Client: What is the target?

Consultant: A Rhodococcus protein containing a three-helix bundle dimerization domain. The site is mostly helical, with a loop running through it. All structures and binding effects here are computed, not measured.

Client: The target sequence is MSPEEEQRQIKLVVDRLSLRYPEKTYAQVSDAVARAYGGFAGGRIRDFIPLLVERHADQELARAVVPVRP

The starting nanobody, numbered sequentially like the target, is QVQLVESGGGLVQAGGSLRLSCAASERIASFEVMGWFRQAPGKEREFVAAILVSDGRTDYADSVKGRFTISRDNNKNTISLQMNSLKPEDTAVYYCAALDRVNVSSGPGGTVHWGQGTQVTVSS

Folding the sequences together gives this model.
Amino acid sequence: MSPEEEQRQIKLVVDRLSLRYPEKTYAQVSDAVARAYGGFAGGRIRDFIPLLVERHADQELARAVVPVRP
Amino acid sequence: QVQLVESGGGLVQAGGSLRLSCAASERIASFEVMGWFRQAPGKEREFVAAILVSDGRTDYADSVKGRFTISRDNNKNTISLQMNSLKPEDTAVYYCAALDRVNVSSGPGGTVHWGQGTQVTVSS
Repeated sequence: MSPEEEQRQIKLVVDRLSLRYPEKTYAQVSDAVARAYGGFAGGRIRDFIPLLVERHADQELARAVVPVRP
Repeated sequence: QVQLVESGGGLVQAGGSLRLSCAASERIASFEVMGWFRQAPGKEREFVAAILVSDGRTDYADSVKGRFTISRDNNKNTISLQMNSLKPEDTAVYYCAALDRVNVSSGPGGTVHWGQGTQVTVSS
């Protein structure tokens, strides 16, 4: 998978999760995806990355459904 | 030590079908993701399909969407690749791969395990 295709696939992850979490802003979803994506450095098979990122960002967004405000 | 063994390769006419299997030496629930890659002579290894073992979510290379289906069978500790409408361009050695479960918040990911490969030859 080329770096350009990887970035395209990550953009699609943000789009899908934004639809799944309409109560989240695009920035909130994009930031969660970026955090998950940043965790996959090194010798991983890059072609698995979009699936892994989506699962982990989805888990993070689901946990943040009930925020606590100071 | 994790071992992955592919089977089901062979020679088939264009338009035909094959089903590949990948047997794991451990329960496949111990992996985060499993998948298939292929390598034709003189070309780089390319992604074919993947499945997230825990929830069954799948992804496919554009070149195989609608023709290939990845599946899992937890009872047999296998994943399979159903390949329909085969083309000469699908001729390659097909490899099974598995990624150990990892926590996204840590640095380097888990270990990748590879099978030995099975030859698929599609004649015109």

Does V33W/S106Y make it bind better?

Consultant: No, it is predicted to bind worse. V33 in CDR1 rests on target F48 and L52, while S106 in CDR3 has no lasting contact. The mutant has no reliable pose, perhaps because tryptophan is too bulky at 33.

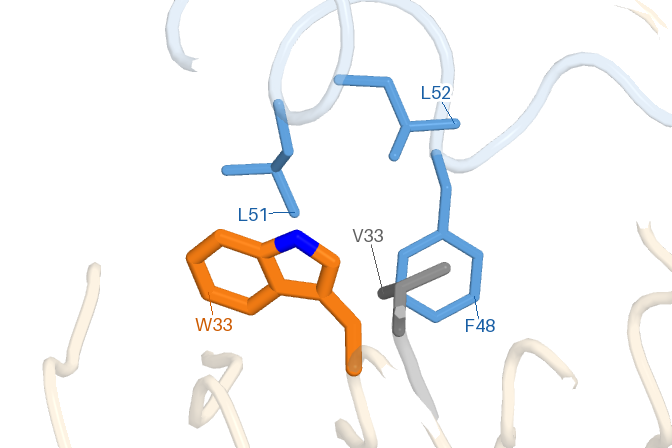
V33W beside target F48, L51 and L52, with the old side chain gray, the new one orange and target residues blue. Here and below, any dashes link polar atoms that lie close in one sampled model; only those that persist from model to model count as bonds in the text.

Client: Does V33A/L52D reduce binding?

Consultant: No, predicted binding increases, making this the running best. A33 still touches target F48. In CDR2, D52 keeps the leucine's contacts with target L51 and R55 and adds a salt bridge to R55. That charge pairing plausibly helps, though neither edit appears alone.

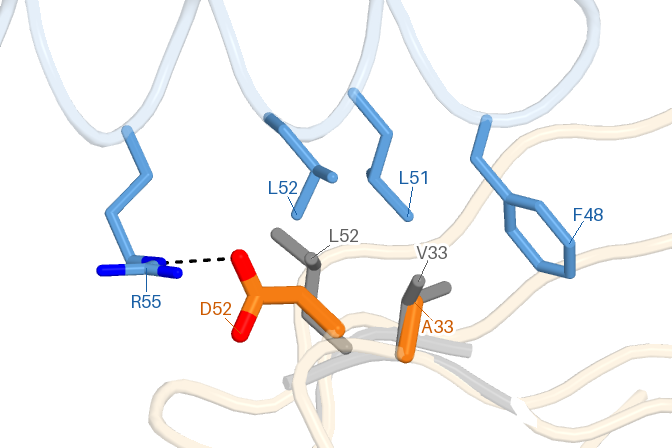
L52D and V33A with target F48, L51, L52 and R55.

Client: Where does E32Q/D55W stand relative to the running best?

Consultant: Far behind in the predictions, with no dependable pose. Binder E32 lies on target L52 and salt-bridges target R55, which binder D55 also touches. Removing both acids around that arginine may be the cost.

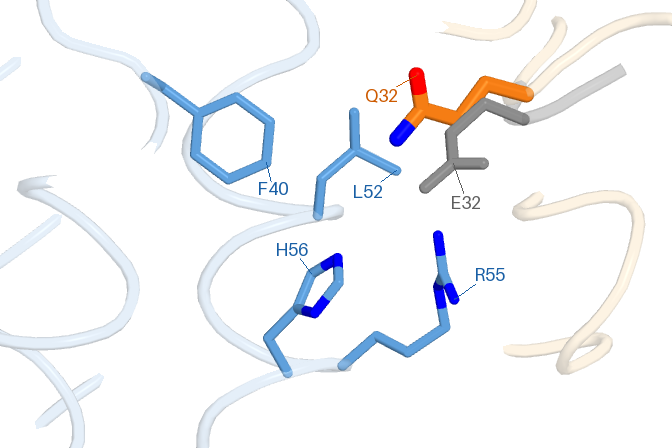
E32Q with target F40, L52, R55 and H56.

Client: Does E32F/M34Y reduce affinity?

Consultant: Yes, predicted affinity drops sharply, and the pose is uncertain. Phenylalanine cannot replace E32's salt bridge, and tyrosine adds bulk where M34 only grazes target F48. Either could be responsible.

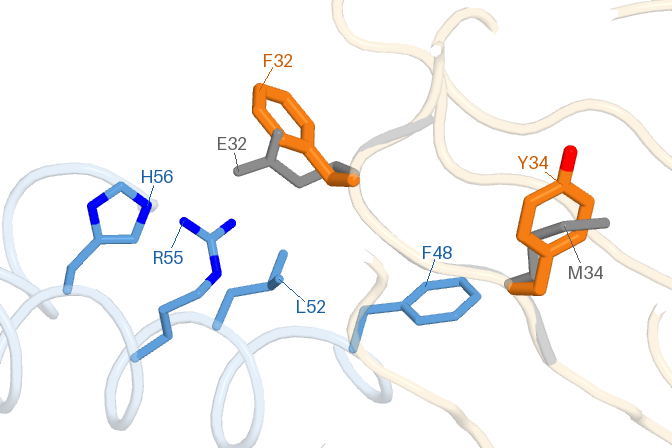
E32F and M34Y, laid onto the earlier pose, with target F48, L52, R55 and H56.

Client: Does R101F/G109E retain less affinity than the running best?

Consultant: No, it is expected to hold more, and both CDR3 edits stay. Position 101 has no stable contact before or after, and 109 goes from brushing target G43 to brushing R44. Less positive charge may suit this arginine-bearing site, but the contacts explain little.

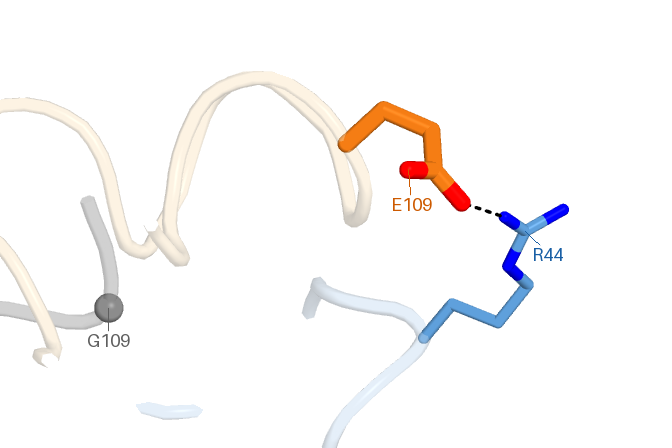
G109E near target R44, with the old binder laid onto the new pose.

Client: Does P108I/E109G improve binding?

Consultant: No, modelled binding is much worse. Position 108 trades a faint touch on target G43 for one on G39, and 109 loses R44. Such small changes hardly explain it; replacing proline and adding glycine might loosen CDR3.

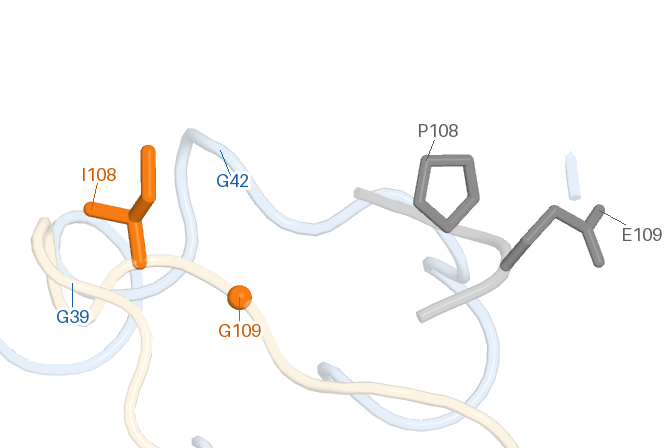
P108I and E109G near target G39 and G42, with the old binder laid onto the new pose.

Client: Does V104F/E109R weaken binding?

Consultant: Yes, the predictions say it does. V104 lies against target F40, whereas phenylalanine finds no settled contact. R109 also puts a positive charge near target R44, where repulsion is likely.

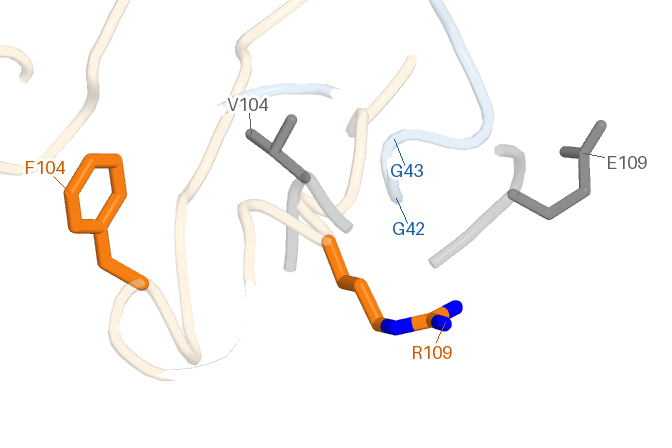
V104F and E109R near target G42 and G43, with the old binder laid onto the new pose.

Client: Where does D52L/V104F stand?

Consultant: It is predicted far behind the running best, without a trustworthy pose. Leucine cannot form D52's salt bridge to target R55, and V104's contact with target F40 is again at risk. The larger loss this time suggests the aspartate matters.

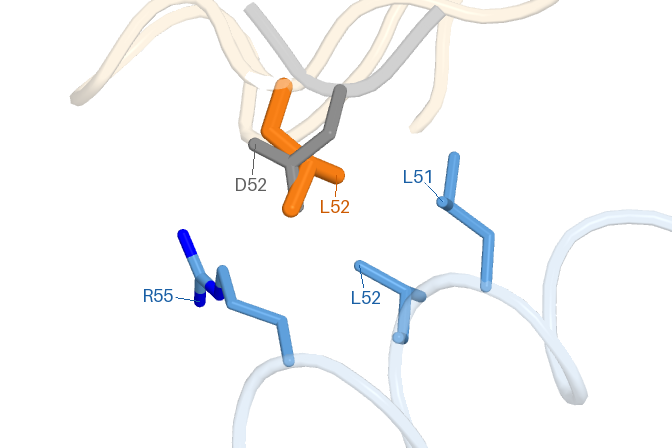
D52L with target L51, L52 and R55.

Client: Does D52Y/L99T lower affinity?

Consultant: Yes, computed affinity falls steeply, and no clear pose emerges. Tyrosine also removes the charge facing target R55, while threonine shortens the CDR3 side chain resting on target F48.

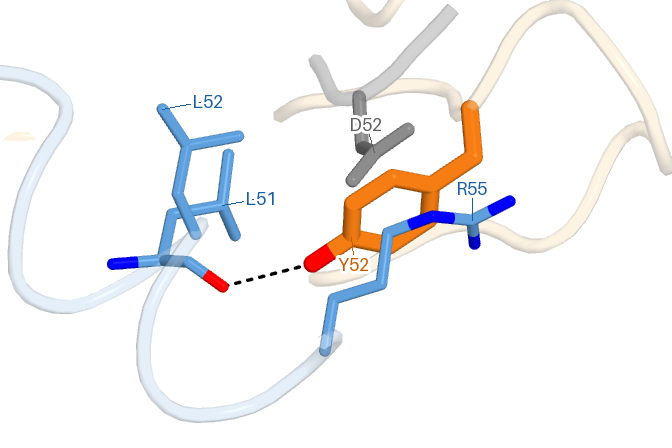
D52Y with target L51, L52 and R55.

Client: Does D59S/V104Y retain less affinity?

Consultant: No, it is predicted to hold more and becomes the running best. Position 59 in CDR2 skims target L51 either way. Y104 leaves target F40 for G39 and H56, hydrogen-bonding to H56, while binder V102 takes up F40. The hydroxyl may supply what phenylalanine lacks, though D59S could contribute.

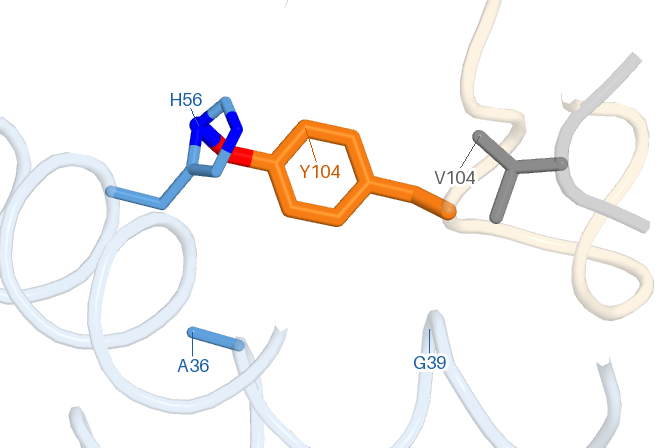
V104Y with target A36, G39 and H56, the old binder laid onto the new pose.

Client: Does D55E/Y104N bind better?

Consultant: No, predicted binding is far worse, and the pose shifts. N104 loses the tyrosine's contacts, binder V102 leaves target F40, and E55 only grazes target R55 despite keeping its charge. Polarity alone seems insufficient at 104.

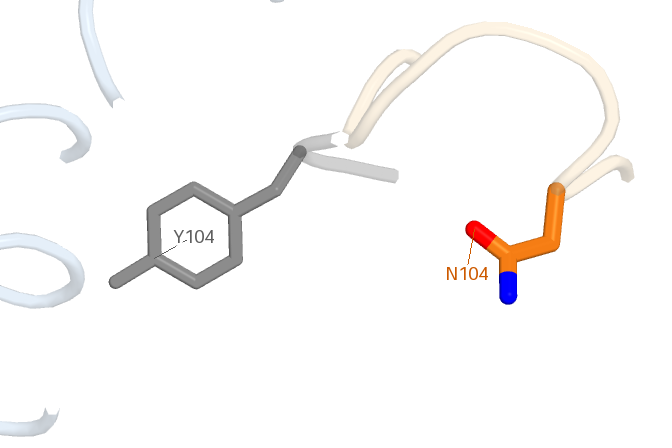
Y104N, with the old binder laid onto the new pose and no target residue close enough to draw.

Client: Does T58I/P108Y reduce binding?

Consultant: Yes, modelled binding falls heavily. Position 58 in CDR2 loses its light touch on target L51. P108 sits on target G42, whereas tyrosine spreads over G39, F40 and G43. Meanwhile, framework F37 and W114 lose target I45, and V102 loses F40, so the new contacts may displace more useful ones.

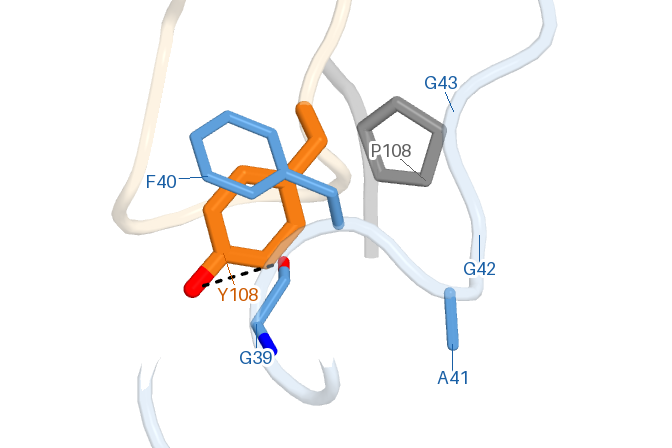
P108Y with target G39, F40, A41, G42 and G43.

Client: Where does S54A/L99R/S105K/E109P stand?

Consultant: Ahead in the predictions, so all four carry forward. A54 sits more fully on target R55, and R99 keeps target F48 while reaching L52. K105 goes from skimming target G39 to a backbone hydrogen bond with it. Position 109, lately out of contact, now covers target G42 and G43.

Binder Y104 switches its hydrogen bond from target H56 to the A36 backbone, and E32 loses its salt bridge. Closer packing may outweigh that loss, but no single edit earns the credit.

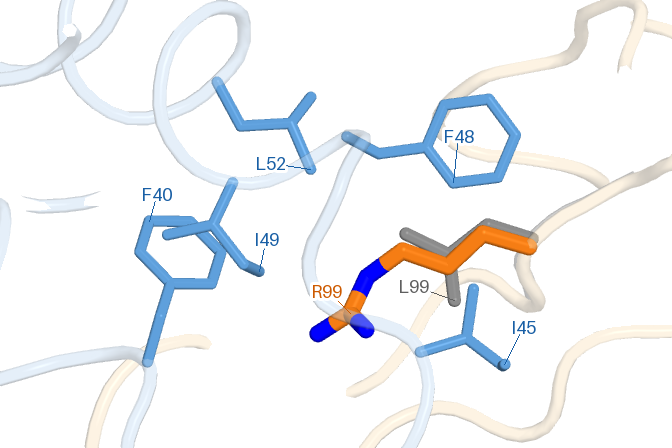
L99R with target F40, I45, F48, I49 and L52.

Client: Does P109E/V112T reduce affinity?

Consultant: Yes, predicted affinity decreases. E109 still covers target G42 and G43, but the more polar T112 keeps target I45 and loses F48. Binder Y104 also lets go of target A36 and G39. Proline may help hold this version of CDR3 in shape.

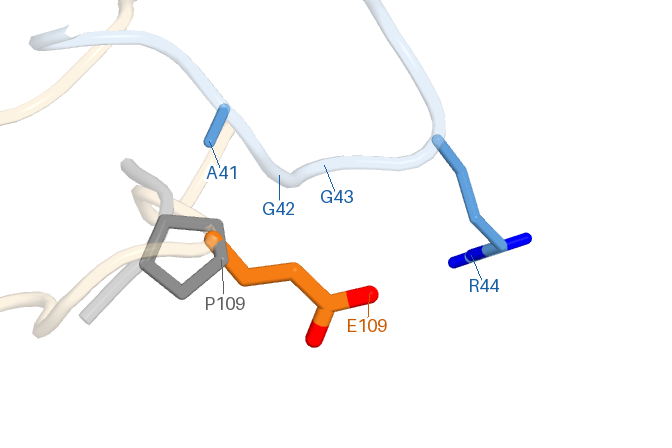
P109E with target A41, G42, G43 and R44.

Client: Does I28T/S30R/N103P retain less affinity?

Consultant: No, it is computed to hold more and becomes the running best. None of these CDR1 and CDR3 positions touches the target consistently, before or after. Binder S59 settles on target L51, but K105's hydrogen bond and some CDR3 packing disappear, so the contacts leave the gain unexplained.

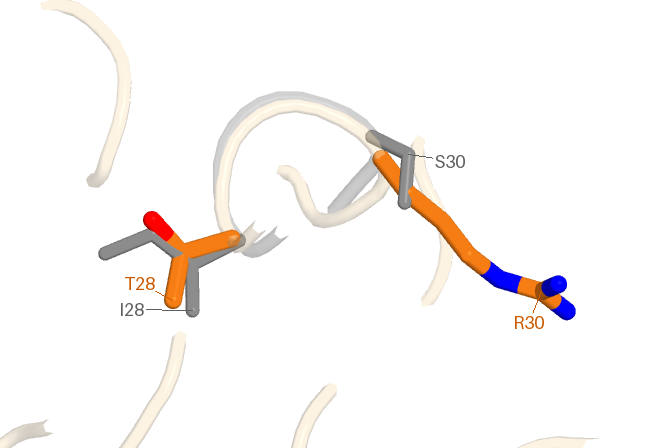
I28T and S30R, with no target residue close enough to draw.

Client: Does A29L/V102I/P108R improve binding?

Consultant: No, predicted binding stays about the same, so the running best stands. Old and new residues alike lack lasting contacts. Binder V112 regains target F48, while S59, Y104 and K105 each lose an interaction.

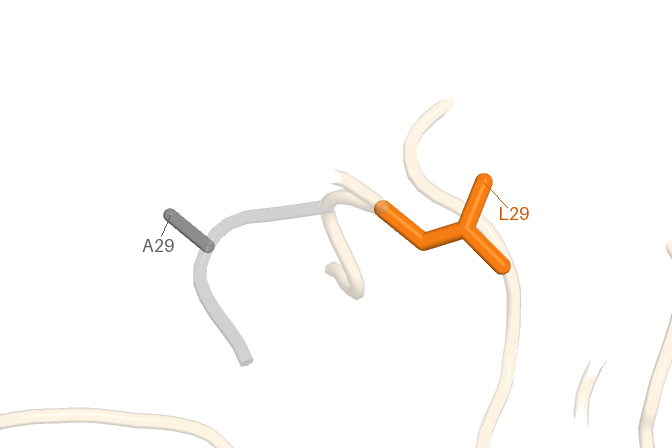
A29L, with the old binder laid onto the new pose and no target residue close enough to draw.

Client: Which design is best overall?

Consultant: The one reached with I28T/S30R/N103P. It is predicted to bind far better than the start, with a confidently modelled interface: QVQLVESGGGLVQAGGSLRLSCAASERTARFEAMGWFRQAPGKEREFVAAIDVADGRTSYADSVKGRFTISRDNNKNTISLQMNSLKPEDTAVYYCAARDFVPYKSGPPGTVHWGQGTQVTVSS

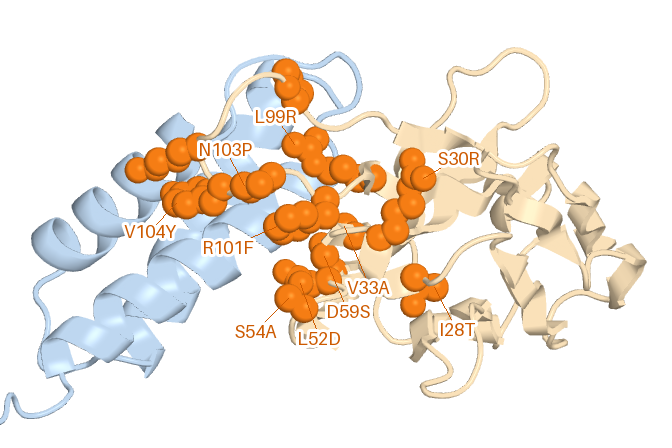
The final complex, target pale blue and binder pale orange, with side chains that differ from the start as orange spheres.

Client: What does this target want from a binder?

Consultant: The predictions favor nonpolar cover for target I45 and F48, from binder F37, V112 and W114, small residues at 33, 50 and 97, and a long side chain at 99. Around target R55 they favor acids, especially the salt-bridging D52, with E32 and D55 retained. Binder R57 and D62 pair with target D58 and R8.

In CDR3, they favor tyrosine at 104, packing on target F40 and H56 and hydrogen-bonding to the A36 backbone, and proline at 109 against target G42 and G43.

They disfavor removing the acids near target R55, bulk at binder 33, phenylalanine or asparagine at 104, isoleucine or tyrosine at 108, and positive charge beside target R44. Every edit comes with others, so these individual preferences remain inferences.